Side-chain swaps in a minibinder for a Pasteurellaceae tetratricopeptide repeat protein

Target, a tetratricopeptide repeat protein from Pasteurellaceae: MKLTKTLLTSALLATSIFSVQSTAWADMPEQQFQQAVESYDKRDYQTAFKLWLPLAEQGLAEAQSNLGLMYEFGQGIKQDNAEAVKWFRKAAEQGYSMAQFNLGVNYYKGEGVKRNPSKAKEWFRKACENGYQKACDVLR

Starting binder: MSLEEILIMARIILVEVESLIEEVEKSLDNGDDDLKEILKLLRQAREDVQAFIEMVEEAMEEAEESQ

In silico complex, binder last:
């Protein structure tokens, strides 16, 4: 009888602590992503890059796509089409339709990768199937 | 270069021009005459690329009918 009340009290406390910690932990990547967006919008590209890089390394497809664009345009880092293709491919392989479209454009133009129009069309089809209308329009 | 390849490239260019128009419109200030001129030129380029796409589409249809 006495041990039962102690165990219930401990379980309720542990559940409460775990719930609070889990909620706070779940919000951190989204907050960092939004901080990067704010820096980017103010044209503080070096800060945006520093904030998106760890998220992209952790596999966040939107961060990977944004790094691809930053390398493509040389925003906050030296322009590098080959590096842009690497990041776009990571996001595209996760089904991120904007990155699938941009990777398709890179293959069609031969920017950062050897030109391959057939592979470009495959990526455009994937982007179109994933709801990116601009890719559908290119293939029409 | 085939008509199909020309058509796809032109459609890619159209997408890129439309994206630039959106970006310039987002940055436009009422007093920025340079951005207004850039926007005017981008809108003209969009019209010209659209007209070119239509010409290529018509040429492709005519070639198919001549089989």
């Amino acid at each position: 009888m006495k041990l039962t009340k102690t165990l219930l009290t401990s379980a309720l406390l542990a559940t409460s602590i775990f719930s609070v910690q889990s909620t706070a932990w779940a919000d951190m990547p989204e907050q960092q992503f939004q901080q990067a967006v704010e820096s980017y919008d103010k044209r503080d590209y070096q800060t945006a890059f520093k904030l998106w890089l760890p998220l992209a390394e952790q596999g966040l497809a939107e961060a990977q796509s944004n790094l691809g664009l930053m390398y493509e345009f040389g925003q906050g880092i030296k322009q590098d089409n080959a590096e842009a293709v690497k990041w776009f491919r990571k996001a595209a392989e996760q089904g991120y339709s904007m990155a699938q479209f941009n990777l398709g454009v890179n293959y069609y133009k031969g920017e950062g990768v050897k030109r391959n129009p057939s592979k470009a069309k495959e990526w455009f089809r994937k982007a179109c199937e994933n709801g990116y209308q601009k890719a559908c329009d290119v293939l029409r | 270069m085939s008509l199909e390849e020309i058509l796809i490239m032109a459609r890619i260019i159209l997408v890129e021009v439309e994206s630039l128009i959106e970006e310039v419109e987002k940055s436009l200030d009422n007093g920025d005459d340079d951005l207004k001129e850039i926007l005017k030129l981008l809108r003209q380029a969009r019209e010209d690329v659209q007209a070119f796409i239509e010409m290529v589409e018509e040429a492709m249809e005519e070639a198919e009918e001549s089989q």

All structures and binding outcomes here were predicted by computation, and none was measured in an assay.

Design 1. The binder received leucine in place of Met9, glutamine in place of Glu16 and alanine in place of Ser66. Met9 had rested against target Tyr108 and Lys109, Glu16 had formed a salt bridge with that lysine, and Ser66 had no lasting contact. Taken together, the swaps appeared to disfavor predicted binding and were dropped. Leu9 and Gln16 only grazed the target. New salt bridges elsewhere apparently did not make up for the lost packing and charge pairing.

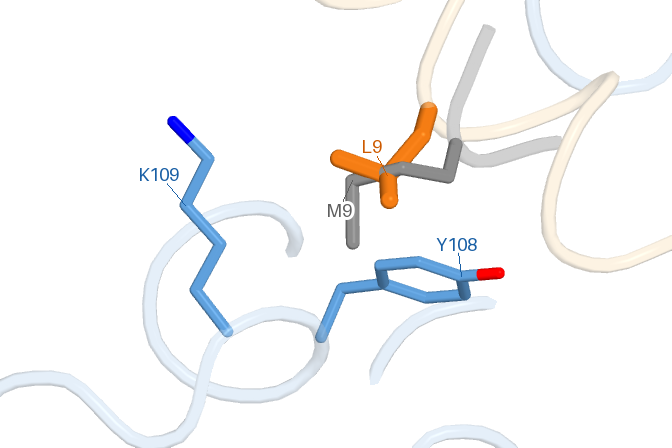
Leucine in place of Met9 near target Tyr108 and Lys109, with the old side chain gray, the new one orange and target residues blue. Here and below, any dashes link polar atoms that lie close in one sampled model; the description keeps to bonds found in a majority of the models.

Design 2. Valine went in place of Glu23, arginine in place of Lys26 and alanine in place of Glu61, none of which had steadily touched the target. The computed affinity held about steady, and the starting binder was retained. The pose shifted, but none of the new side chains found a lasting partner.

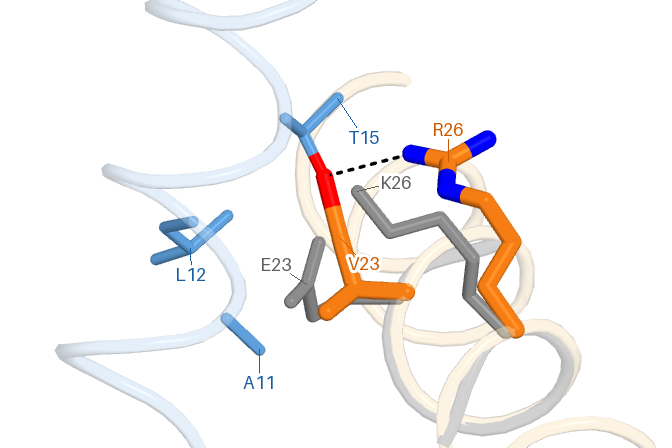
Valine in place of Glu23 and arginine in place of Lys26, with the old binder overlaid, near target Ala11, Leu12 and Thr15.

Design 3. Arginine in place of Lys26, glutamine in place of Ser27 and histidine in place of Asn30 were examined. Only Ser27 had reached the target, brushing its Arg43. Predicted binding was enhanced, making this the best design so far. Arg26 formed a salt bridge with target Asp41, Gln27 hydrogen-bonded to target Arg43, and binder Glu22 paired with target Lys134. His30 made no steady contact. Longer polar side chains probably helped span the gap, though no swap was tested alone.

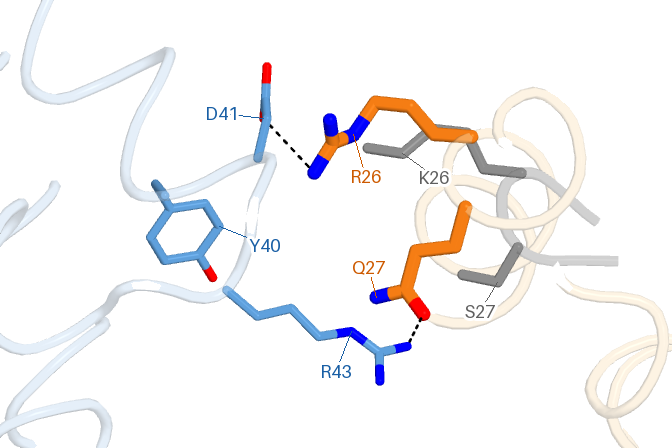
Glutamine in place of Ser27 and arginine in place of Lys26, near target Tyr40, Asp41 and Arg43.

Design 4. Glutamine was put in place of Leu20, which had no regular partner on the target. The binder was predicted to attach about as firmly as the best design so far, and the swap was set aside. Gln20 lay against target Thr4 and Leu8, outside the main site, with no evident benefit.

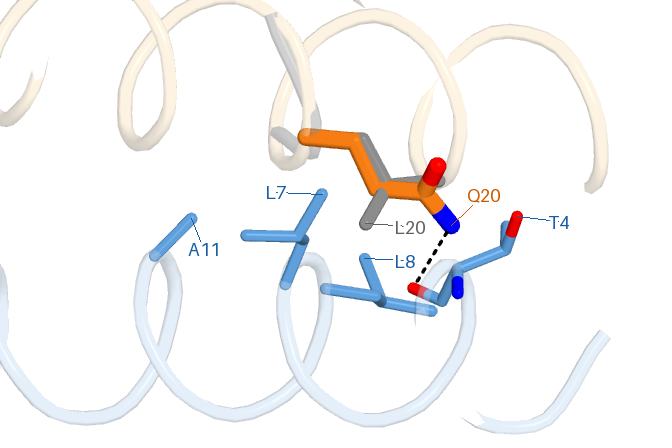
Glutamine in place of Leu20, with the old binder overlaid, near target Thr4, Leu7, Leu8 and Ala11.

Design 5. This design had proline in place of Glu4, leucine in place of Met9 and arginine in place of Phe52. Glu4 had paired with target Lys121, Met9 had lain against target Tyr108 and Lys109, and Phe52 had no steady contact. The predicted effect was much weaker binding, and the swaps were discarded. No reliable pose emerged. Proline may have disturbed the first helix, or arginine the packing between the binder's helices.

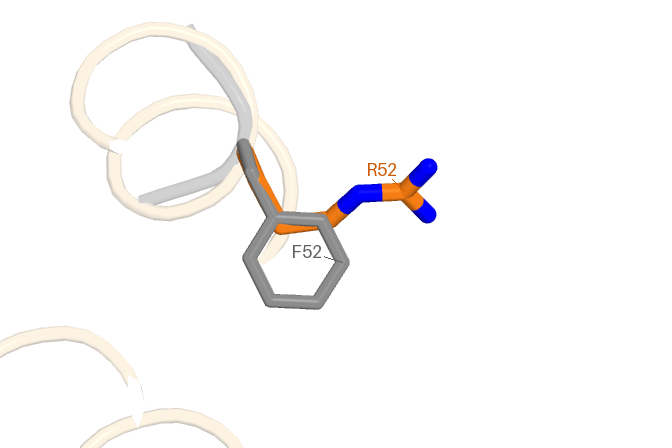
Arginine in place of Phe52, overlaid on the earlier pose, with no target residue near enough to draw.

Design 6. Phenylalanine went in place of Ser19, glutamine in place of Leu20 and leucine in place of Val56. Of the old residues, only Ser19 had a steady contact, a hydrogen bond to target Lys134. The target was expected to be bound better, and this became the best design so far. Phe19 settled against target Leu69, Gln20 skimmed target Phe73, and Leu56 had no partner. Binder Glu18 now paired with target Lys134, and binder Glu23 met target Tyr40. A ring covering nonpolar surface was a plausible, though unisolated, source of the gain.

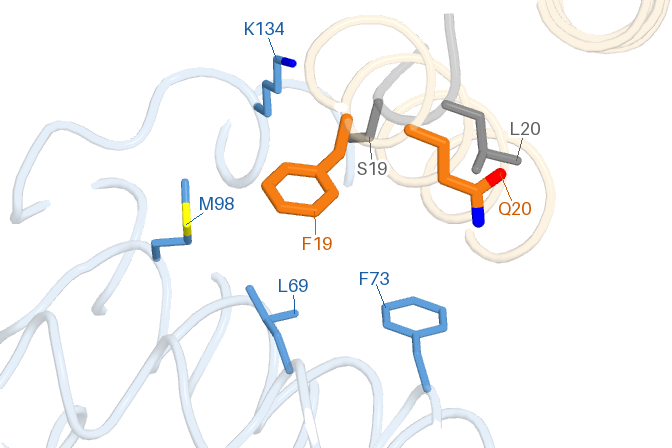
Phenylalanine in place of Ser19 and glutamine in place of Leu20, near target Leu69, Phe73, Met98 and Lys134.

Design 7. Leucine was put in place of Ile12, which had nestled among target Val105, Tyr108, Phe124 and Val138. Taken on its own, the swap appeared to strongly disfavor predicted binding, so isoleucine stayed. Leu12 exchanged target Val105 for Phe101, while binder Met9, Glu18 and Phe19 lost their contacts with target Lys109, Lys134 and Leu69, respectively. Since the two side chains differ only in branching, this pocket seemed to select for shape.

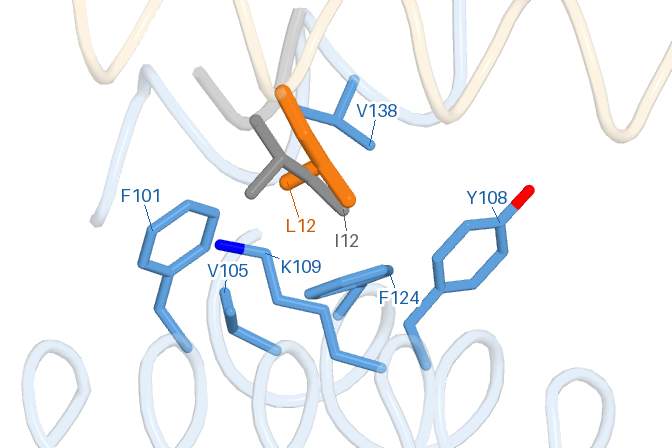
Leucine in place of Ile12, among target Phe101, Val105, Tyr108, Phe124 and Val138.

Design 8. Valine went in place of Glu23, which had leaned on target Tyr40 and hydrogen-bonded to it. For this variant the computed affinity improved, and it became the best design so far. Val23 kept the packing without the hydrogen bond, suggesting that the ring preferred an uncharged neighbor. The same swap had accompanied no gain in design 2, where position 23 did not reach the tyrosine.

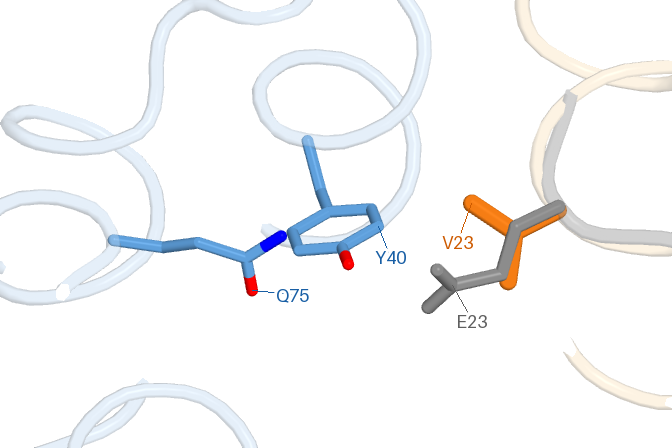
Valine in place of Glu23, near target Tyr40 and Gln75.

Design 9. Alanine in place of Val15, lysine in place of Arg26 and serine in place of Gln27 were examined. Val15 had touched target Phe101 and Lys134, Arg26 had paired with target Asp41, and Gln27 had engaged target Tyr40, Asp41, Arg43 and Tyr45. Modelled binding was diminished, and none was kept. Ala15 retained its neighbors, but Lys26 lost the salt bridge and Ser27 bonded only to the backbone of target Asp41. The thinner polar network may have been responsible.

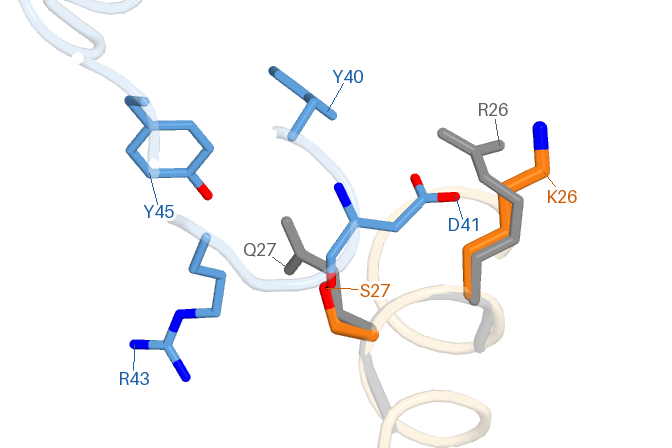
Serine in place of Gln27 and lysine in place of Arg26, near target Tyr40, Asp41, Arg43 and Tyr45.

Design 10. The swaps were alanine in place of Val15, aspartate in place of Glu22 and phenylalanine in place of Leu35. Val15 had sat against target Phe101 and Lys134, Glu22 had grazed that lysine, and Leu35 had rested on target Arg43. The binder was predicted to attach less firmly, and the swaps were dropped. Ala15 and Phe35 kept those partners, while Asp22 had none. Binder Phe19 lost a contact with target Met98, and binder Asp34 a salt bridge with target Arg43. Alanine, shared with design 9, may have underfilled its site.

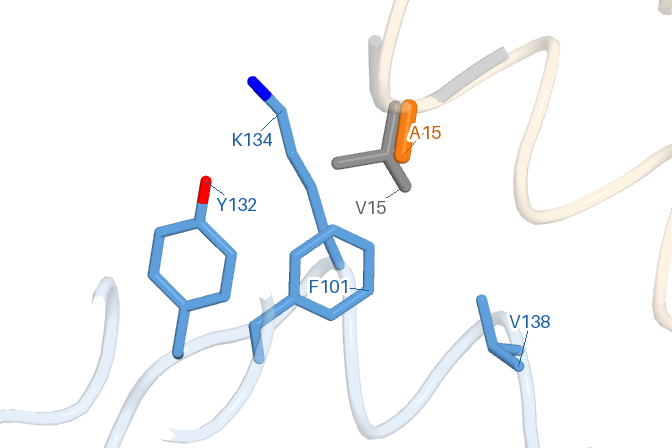
Alanine in place of Val15, near target Phe101, Tyr132, Lys134 and Val138.

Design 11. Leucine alone went in place of Met9, the neighbor of target Tyr108 and Lys109. Binding was predicted to be neither stronger nor weaker, and methionine stayed. Leu9 made only glancing contact, so close packing here seemed dispensable. This pointed toward the other swaps in designs 1 and 5, including the loss of Glu16, as the costly ones.

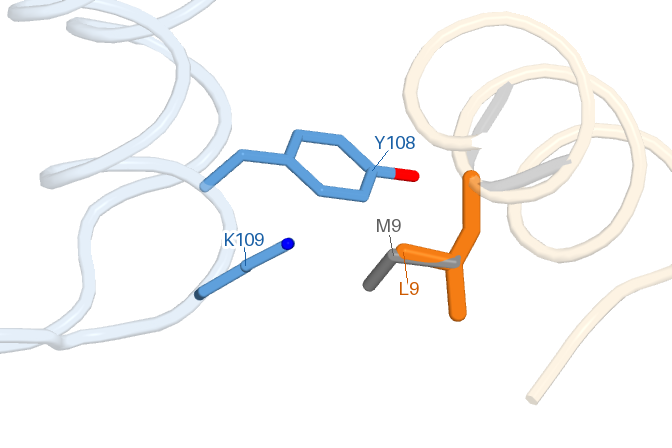
Leucine in place of Met9, beside target Tyr108 and Lys109.

Design 12. Isoleucine was put in place of Met60, a second-helix residue without steady target contact. The target was expected to be bound about as well as by the best design so far, which was retained. Ile60 also stayed clear of the target. Binder Glu4 lost its salt bridge with target Lys121 at little apparent cost.

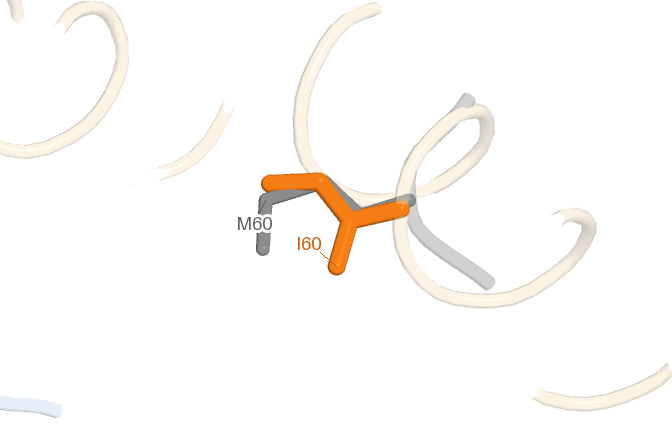
Isoleucine in place of Met60, with no target residue near enough to draw.

Design 13. Valine went in place of Arg11, glutamate in place of Val15 and isoleucine in place of Gln20. Arg11 had lain along target Val138 and Arg140, hydrogen-bonding to the latter's backbone. Val15 had touched target Phe101 and Lys134, and Gln20 had skimmed target Phe73. Together, the swaps appeared to strongly disfavor predicted binding and were discarded. The complex could not be modelled with confidence. Losing the arginine's reach and placing charge against an aromatic ring were both possible causes.

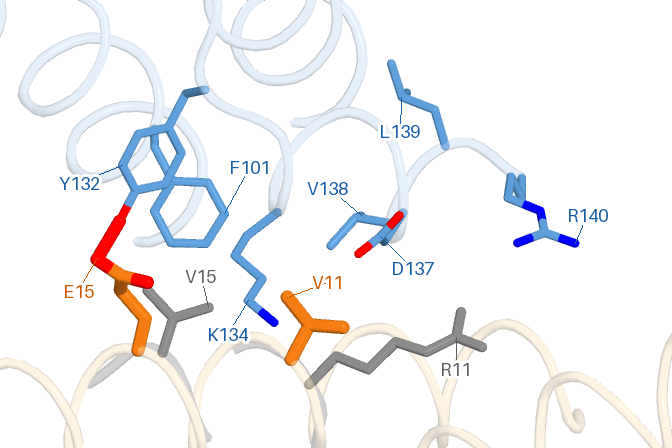
Valine in place of Arg11 and glutamate in place of Val15, near target Phe101, Lys134, Val138 and Arg140.

Design 14. This design had aspartate in place of Val15, lysine in place of Arg26 and asparagine in place of His30. Val15 had contacted target Phe101 and Lys134, Arg26 had paired with target Asp41, and His30 had rested on target Asp41 and Lys42. The computed affinity declined sharply, and nothing was carried forward. Asp15 gained a hydrogen bond to target Tyr132 and a salt bridge with target Lys134, perhaps too little to repay partly burying its charge. Lys26 hardly reached the target, Asn30 lost contact, and binder Asp34 no longer paired with target Arg43.

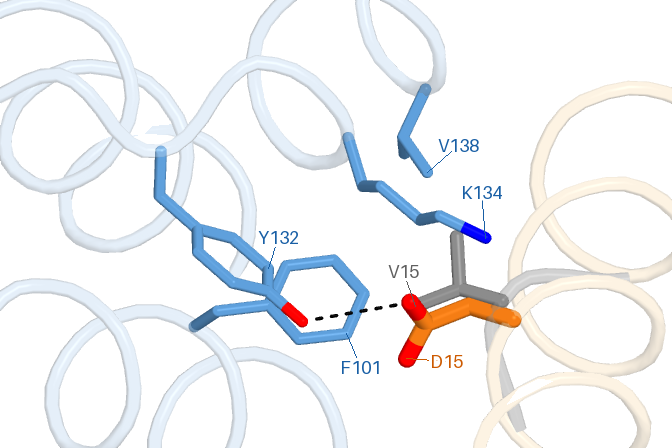
Aspartate in place of Val15, near target Phe101, Tyr132, Lys134 and Val138.

Design 15. Methionine in place of Glu5, lysine in place of Glu16 and tryptophan in place of Gln27 were examined. Glu5 had a backbone hydrogen bond with target Tyr108, Glu16 had paired with target Lys109 close to the like-charged Glu72, and Gln27 had hydrogen-bonded to target Tyr40 and Tyr45. Predicted binding was greatly diminished, and the swaps were dropped. Met5 kept the backbone bond, and Lys16 switched to target Glu72 and Asn102. Trp27 touched target Tyr45 without bonding to it. Its bulk may have displaced nearby residues, since binder Val23 lost target Tyr40, and binder Asp34 and Leu35 lost target Arg43.

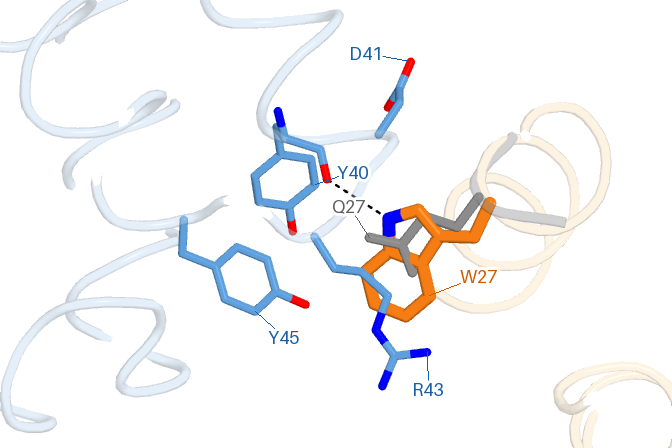
Tryptophan in place of Gln27, near target Tyr40, Asp41, Arg43 and Tyr45.

Design 16. Leucine went in place of Ile8, lysine in place of Ile12 and tyrosine in place of Glu16. Ile8 had rested on target Tyr108, Ile12 had filled the pocket beside it, and Glu16 had paired with target Lys109. The binder was predicted to attach far less firmly, and the swaps were discarded. No dependable pose was found. A charge in the pocket where even leucine had fared poorly was the likeliest cause, though the other swaps may have contributed.

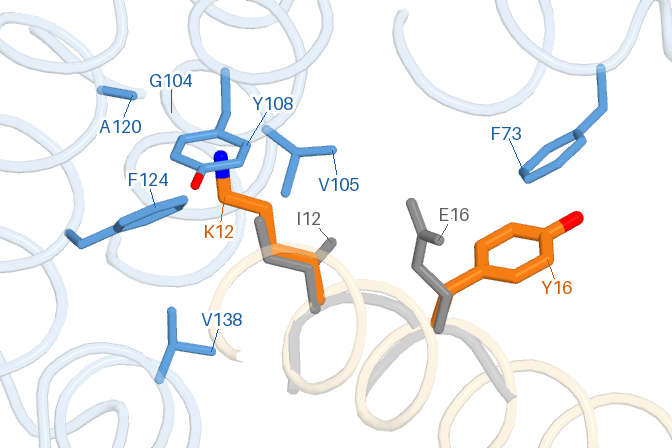
Lysine in place of Ile12 and tyrosine in place of Glu16, overlaid on the earlier pose, near target Phe73, Val105, Tyr108, Phe124 and Val138.

The best overall was design 8, which had a confidently modelled interface and was predicted to bind far better than the starting binder. It carried the swaps to Phe19, Gln20, Val23, Arg26, Gln27, His30 and Leu56.

Final binder: MSLEEILIMARIILVEVEFQIEVVERQLDHGDDDLKEILKLLRQAREDVQAFIEMLEEAMEEAEESQ

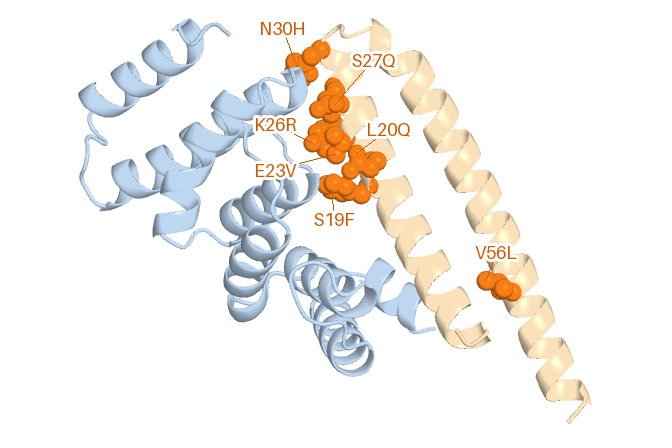
The final complex, with the target pale blue, the binder pale orange and side chains that differ from the start as orange spheres.

The predictions favored nonpolar side chains along the binder's first helix: isoleucine at 12 in the pocket of target Val105, Tyr108, Phe124 and Val138, valine at 15 against target Phe101, phenylalanine at 19 on target Leu69 and Met98, and valine at 23 on target Tyr40. Around these, they favored long polar side chains, with Arg11 along target Arg140, Glu16 facing target Lys109, Arg26 facing target Asp41, and Gln27 bonding to target Tyr40 and Tyr45. Only the preferences at 12 and 23 rested on single swaps, while positions 9, 20 and 60 tolerated the replacements tried alone. The predictions argued against reshaping Ile12 and, less directly, against charge at 12 or 15, alanine at 15, lysine at 26, a tiny or bulky residue at 27, and designs with proline at 4 and arginine at 52.